# Fitting a nanobody to a clostridial MoaD/ThiS family protein

A surface that mixes aromatic rings, small hydrophobic side chains and charges of both signs sets a binder two tasks: to cover the nonpolar groups closely, and to find partners for any polar groups it shields from water. A nanobody faced such a site on the strands and loops of its target, a MoaD/ThiS family protein from Clostridia.

Target sequence: MRVNVHFYADGIDMFVPGAKFGEKVQVDVPSDSTVGDVLKQLGIPVNVFTLVVNGKVTTSEKKCSENDTIYLLEAVNGA

Starting nanobody: EVQLVESGGGLVQAGGSLRLSCVASGITSNLEASAWYRQPPGNERDWVATIIEEVEVYADSVKGRFTVSRDNAKNTLYLQMNSLEPEDTATYYCWDYRRRIWGQGTLVTVSS

Modelled complex:
Amino acid sequence: MRVNVHFYADGIDMFVPGAKFGEKVQVDVPSDSTVGDVLKQLGIPVNVFTLVVNGKVTTSEKKCSENDTIYLLEAVNGA
Amino acid sequence: EVQLVESGGGLVQAGGSLRLSCVASGITSNLEASAWYRQPPGNERDWVATIIEEVEVYADSVKGRFTVSRDNAKNTLYLQMNSLEPEDTATYYCWDYRRRIWGQGTLVTVSS
């Protein structure tokens, strides 16, 4: 199963060497994989970034579908 | 110097509408990932809406009433606010995820 990951967070290069803001990567994972499984394969902690899939903020437990796009955003707490 | 400047705030009656703008200056790339936040008087800044490329995400409290959009040619982020309620009273800020900067804010006051 192929899933797309789009990085829209500063500091992603701490986990994915060479990754830059706005970069897109494709990840091949088993057909029963979750968002968390995709992040683990990339070396990304599941609780650091805000996760958006299909126009919704979601958790690492959401199951992926073929060609899903996972957006990683900086988690911005209040001011 | 990169700056975000919000405008369009003001006083409006409950049930009314406003459209906020956030113009980015001094940048060479698009606002491909941006957000609106708001800070009610005496409270913390709360997330309102995010736009990532063509994907729009909304806080539950504004879903169906507010619409975020972007004009890449003008480097401008918009927030269309309909069916305004007194609880929407706040200073509204835009946020640029790429540059990690805030605008100065624009005040929206919704009277009952």

All structures and binding outcomes here came from computational prediction, and none was measured. Residues are numbered sequentially along each chain, without an antibody numbering scheme. Each candidate carried one replacement in the best design so far and was compared with that design.

## R100K

The sequence containing R100K was predicted to bind far more tightly than the starting nanobody. In CDR3, arginine had lain against target D10 and E74 but formed a salt bridge only with E74. Lysine bridged both, perhaps because its compact charged tip fitted better between the carboxylates. Binder E53 also gained packing and a hydrogen bond with target Y71. R100K was carried forward.

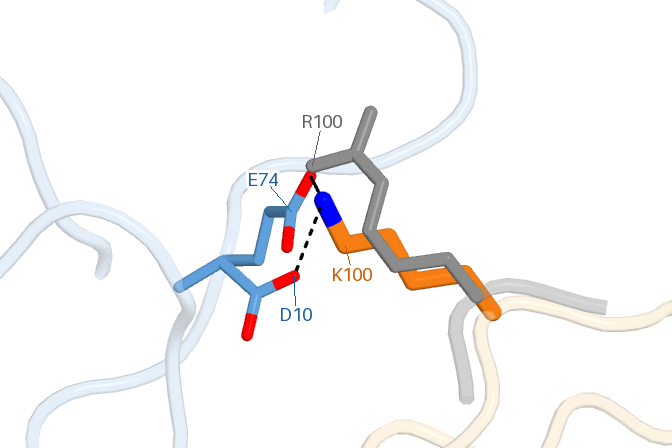
R100K beside target D10 and E74, with the old side chain in gray, the new one in orange and target residues in blue. Each close-up shows one of several predicted models, with close polar atoms joined by dashes; a bond that most other predictions lack is treated as absent in the text.

## E56D

Taken alone, E56D was expected to weaken binding relative to the best design so far. Glutamate and the shorter aspartate both only grazed target G55 from this CDR2 position, so the contacts did not explain the loss. E56 stayed.

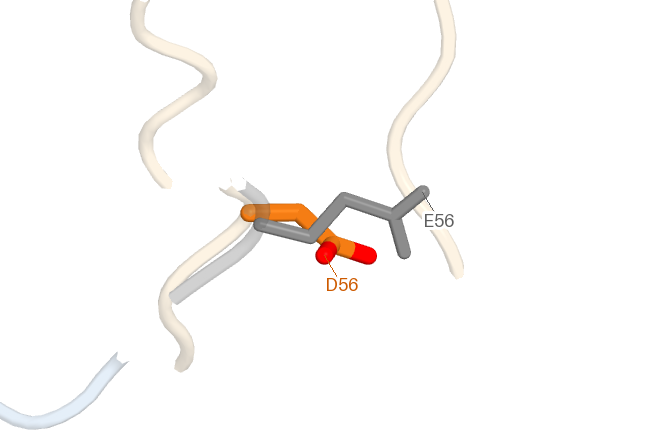
E56D, with no target residue near enough to be drawn.

## Y97Q

As a result of Y97Q, much predicted affinity was lost. The CDR3 tyrosine had rested against target F21 and L73, whereas the glutamine candidate could not be placed reliably on the target. A flexible polar amide was probably a poor substitute for a broad ring against these hydrophobic partners.

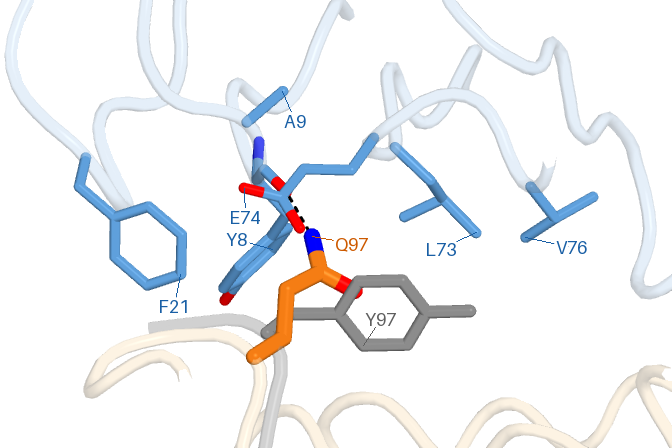
Y97Q among target residues including Y8, F21, L73 and E74.

## Y97M

The sequence containing Y97M bound much more loosely in the prediction. Methionine kept the contact with target F21 but lost L73. Elsewhere, binder Y37, W47 and V57 lost contact with target V76, V57 and G55, respectively.

New contacts did not make up the difference: binder E32 hydrogen-bonded to target Y8, binder A33 met target F21, and binder W47 met target V76. Hydrophobicity without the ring's shape seemed insufficient, and Y97 was retained.

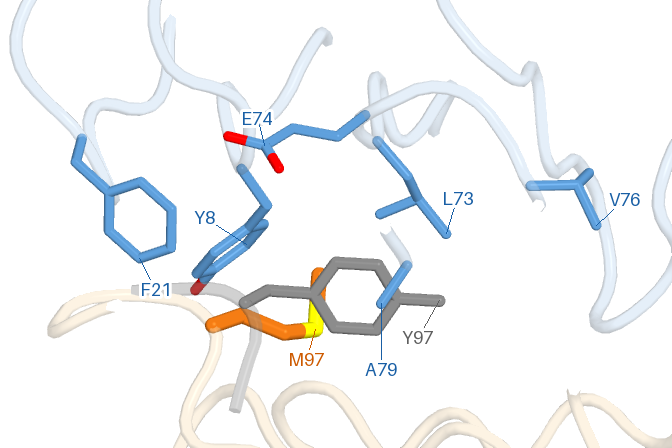
Y97M among target residues including F21, L73 and V76.

## E32Y

On its own, E32Y was predicted to make binding far weaker. The CDR1 glutamate had leaned on target Y8, and with tyrosine no dependable bound arrangement emerged. Although aromatic rings can pair well, this one may have been too bulky for the space. E32 stayed.

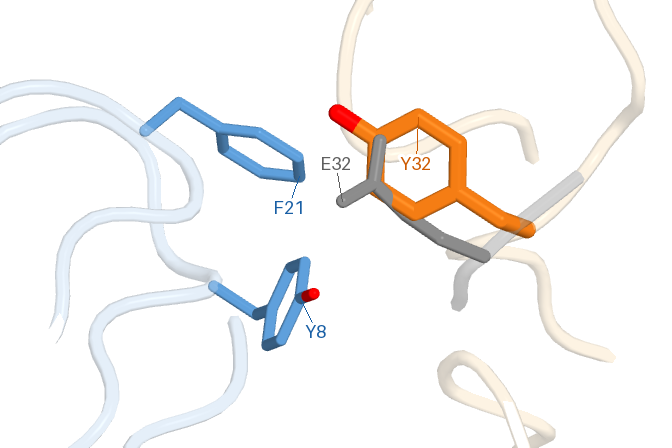
E32Y near target Y8 and F21.

## E53F

With E53F, computed affinity fell sharply. This CDR2 glutamate had hydrogen-bonded to target H6, Y8 and Y71, pressed against both tyrosines and formed a salt bridge with target K24. Phenylalanine could supply neither those hydrogen bonds nor the charge, a likely reason that the candidate had no trustworthy placement.

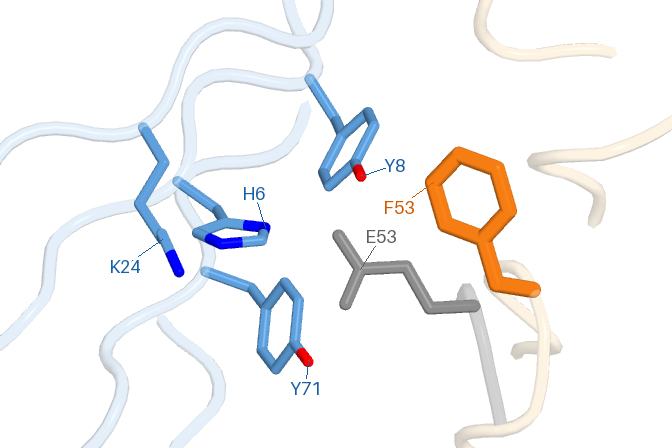
E53F with target H6, Y8, K24 and Y71.

## E53D

The sequence containing E53D was modelled as binding far more loosely. Aspartate preserved the negative charge, yet of glutamate's contacts it kept only the hydrogen bond to target Y8. Being one methylene shorter, it apparently could not reach the rest of the polar cluster. E53 was kept.

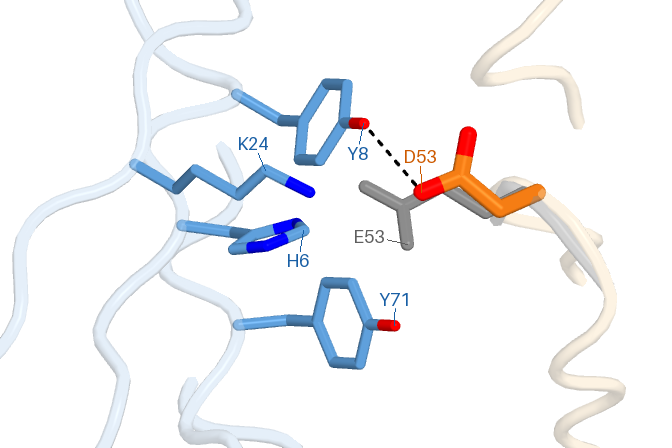
E53D with target H6, Y8, K24 and Y71.

## V57I

Taken alone, the V57I variant was expected to bind less tightly than the best design so far. The binder's CDR2 valine had touched target G55 and K56, while isoleucine touched target V52 and G55. Binder W47 also lost its contact with target V57. The extra carbon may have disturbed neighboring packing, and the binder kept its valine.

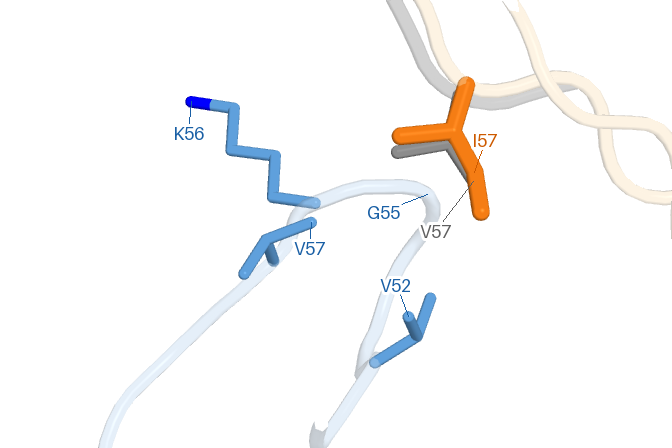
Binder V57I facing target V52, G55, K56 and V57.

## R98W

As a result of R98W, predicted affinity dropped steeply. The CDR3 arginine had lain against target F21, but the tryptophan candidate yielded no reliable complex. Arginine can bend to lay its chain or flat cationic group on an aromatic ring, a fit that a bulky, neutral indole may have been unable to copy. R98 stayed.

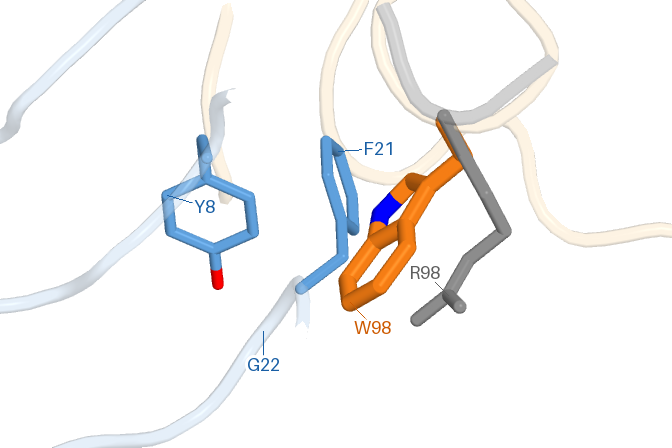
R98W laid onto the earlier design's pose, near target Y8, F21 and G22.

## A33E

The sequence containing A33E was predicted to bind much more weakly. The CDR1 alanine had set its methyl group against target Y8, whereas glutamate left the binding geometry uncertain. A larger, charged side chain plausibly crowded this aromatic patch, and A33 was retained.

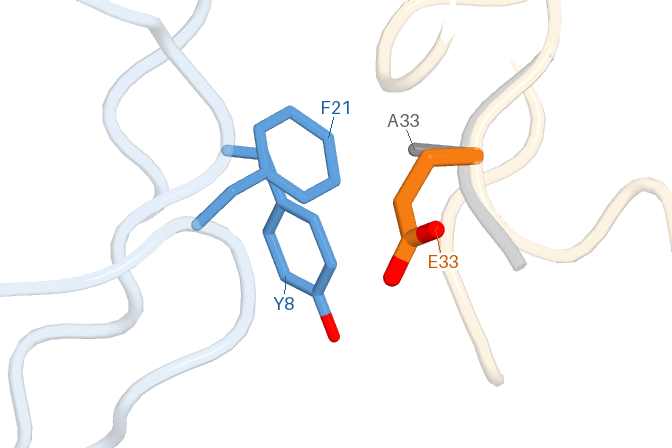
A33E laid onto the earlier design's pose, near target Y8 and F21.

## I52V

By itself, I52V tightened predicted binding. In CDR2, isoleucine had contacted target Y8, V52, Y71 and L73. Valine gave up target V52 and kept the others. The contacts alone did not explain the gain, though a smaller branched side chain may have sat more comfortably among the rings. I52V joined R100K in the best design so far.

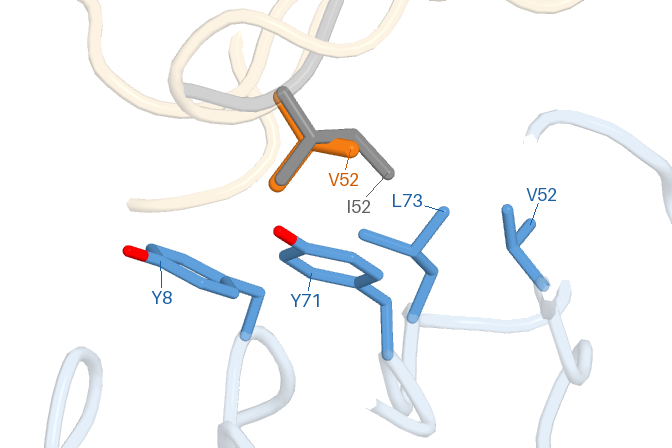
Binder I52V among target Y8, V52, Y71 and L73.

## R98L

With R98L, a large share of computed affinity was lost. Arginine had rested on target F21, and the leucine candidate could not be positioned with confidence. Together with the tryptophan result, this suggested that a hydrophobic side chain was not enough, and that arginine's reach or charge mattered. The replacement was dropped.

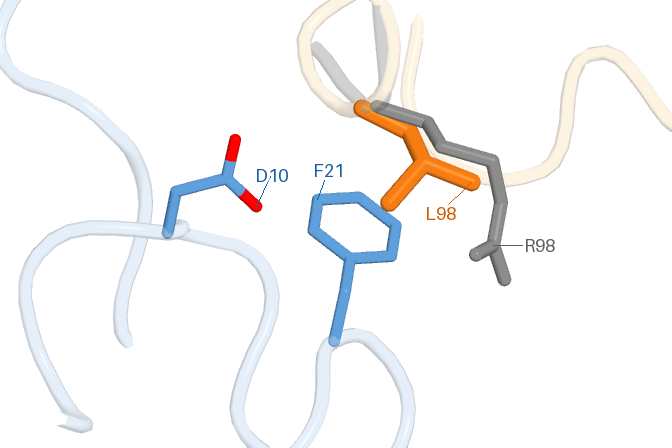
R98L laid onto the earlier design's pose, near target D10 and F21.

## E53T

The sequence containing E53T was expected to bind far more loosely. No reliable complex emerged to compare with glutamate's network around target H6, Y8, K24 and Y71. Threonine can form hydrogen bonds, but it was probably too short for this cluster and had no charge to offer the lysine. E53 remained.

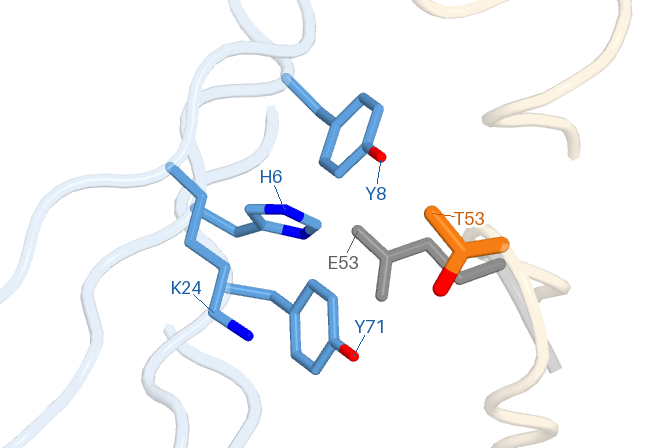
E53T with target H6, Y8, K24 and Y71.

## E56L

Taken alone, the E56L variant was predicted to bind far less tightly than the best design so far. Leucine, like glutamate, merely brushed target G55, so direct contacts again offered no explanation. An effect on the shape of CDR2 was one possibility for both leucine and aspartate. E56 was kept.

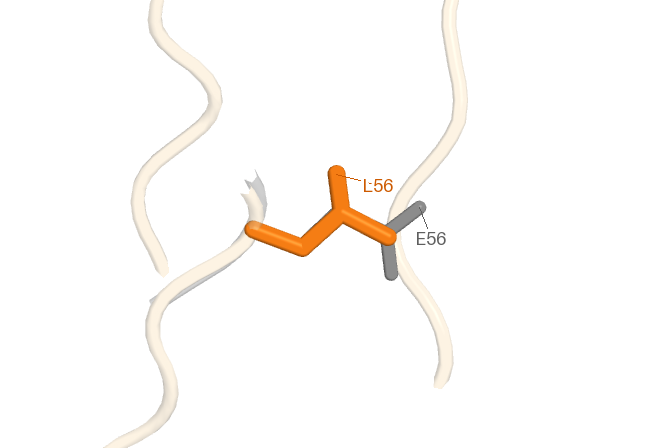
E56L, with no target residue close enough to appear.

## T50L

As a result of T50L, predicted affinity was gained. The CDR2 threonine had scarcely reached target L73, whereas leucine packed against it. The longer, nonpolar side chain probably filled a gap beside a hydrophobic partner. T50L was carried forward with I52V and R100K.

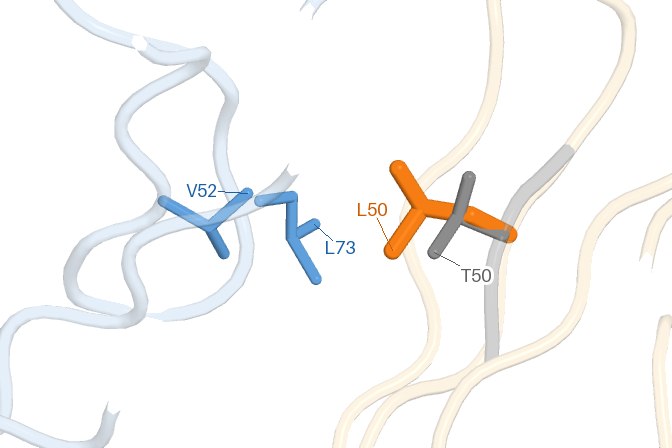
T50L beside target V52 and L73.

## W95L

The sequence containing W95L bound more loosely in the prediction. Both side chains touched target V76 from CDR3, but with leucine, binder Y97 lost its contact with target F21. The large indole may therefore have helped to position the loop as well as covering the target. W95 stayed.

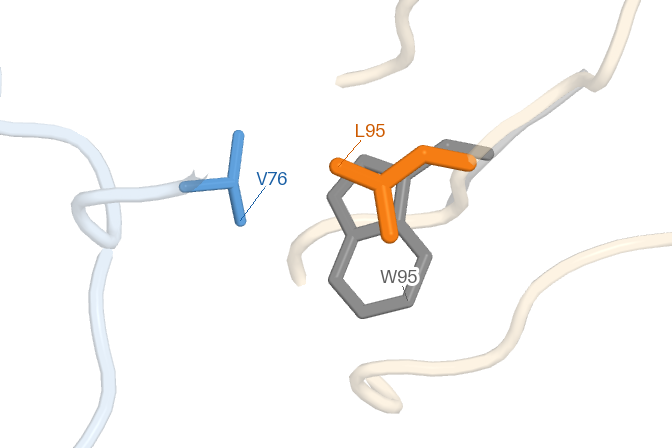
W95L beside target V76.

## E53D in the design carrying T50L and I52V

Added alone to the updated design, E53D was predicted to weaken binding greatly. This time aspartate kept the hydrogen bonds to target H6, Y8 and Y71 and the packing against both tyrosines, but it still lost the salt bridge with target K24. That pointed to reaching the lysine as an important part of glutamate's role, and E53 was retained.

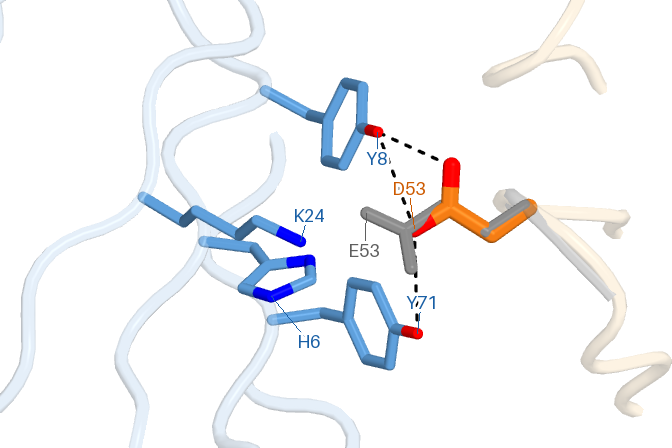
E53D surrounded by target H6, Y8, K24 and Y71.

## V52I

With V52I, which restored the binder's original residue, computed affinity was lost. Both side chains contacted target Y8, Y71 and L73, so no change of partners accounted for it. The result agreed with the earlier preference for the smaller residue, now with L50 in the binder, and valine stayed.

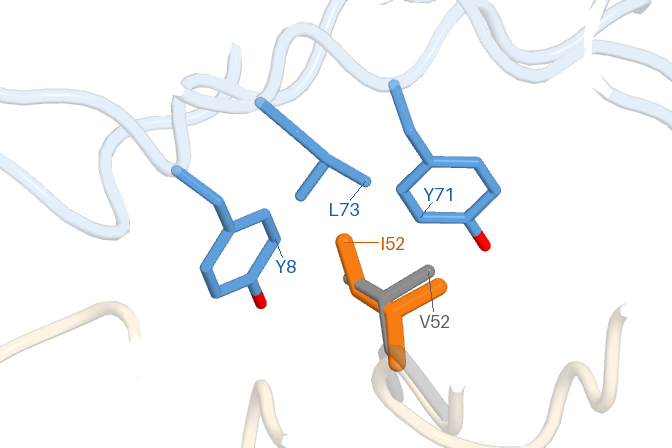
Binder V52I among target Y8, Y71 and L73.

## E53R

The sequence containing E53R was predicted to bind far more loosely. Arginine kept packing and a hydrogen bond with target Y8 but lost glutamate's links to target H6, K24 and Y71. Added packing between binder K100 and target D10 did not compensate. A positive charge was probably ill suited to a site beside a lysine, and the replacement was rejected.

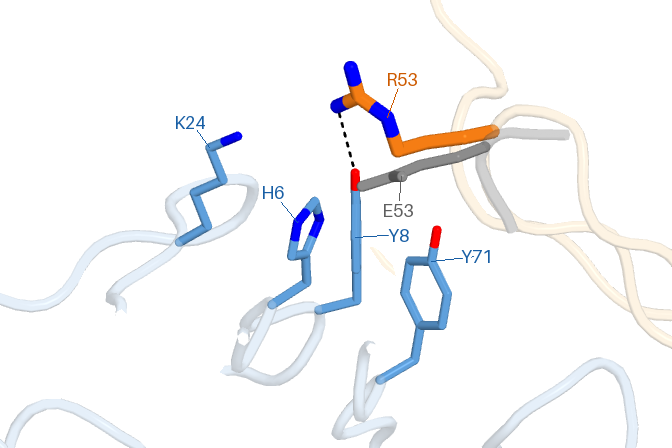
E53R with target H6, Y8, K24 and Y71.

## The final design and what the predictions favored

The best design overall combined T50L, I52V and R100K. It was predicted to bind far more tightly than the starting nanobody, with a confidently modelled interface.

Final sequence: EVQLVESGGGLVQAGGSLRLSCVASGITSNLEASAWYRQPPGNERDWVALIVEEVEVYADSVKGRFTVSRDNAKNTLYLQMNSLEPEDTATYYCWDYRRKIWGQGTLVTVSS

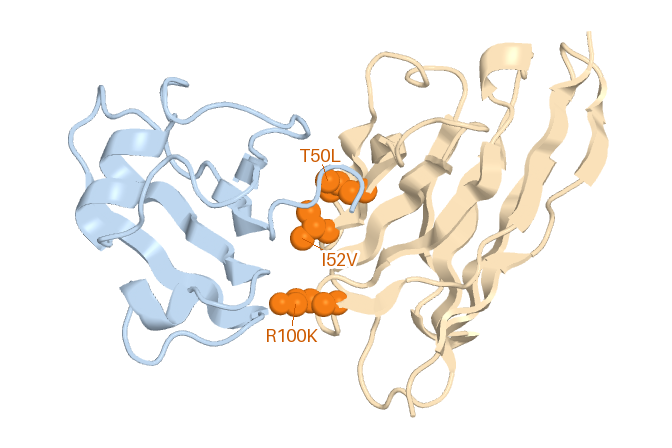
The final complex, with the target in pale blue, the binder in pale orange and the side chains changed from the start as orange spheres.

The predictions favored two well-placed charges on the binder: a glutamate at 53, long enough to reach target K24 while hydrogen-bonding to H6, Y8 and Y71, and a lysine at 100 bridging target D10 and E74. For the nonpolar surface, they favored leucine at 50 against target L73, a compact valine at 52 against target Y8, Y71 and L73, and tyrosine at 97 across target F21 and L73.

Around these, binder E32 and A33 were preferred beside target Y8, binder R98 beside target F21, and binder W95 beside target V76, which framework residues Y37 and W102 also covered. Binder E56 was worth keeping despite its minimal contact. The changes to avoid, according to the predictions, were shortening the side chain or removing the negative charge at 53, adding bulk at 32, 33, 52 or 57, removing the rings at 95 or 97, and trading R98 for a hydrophobic residue.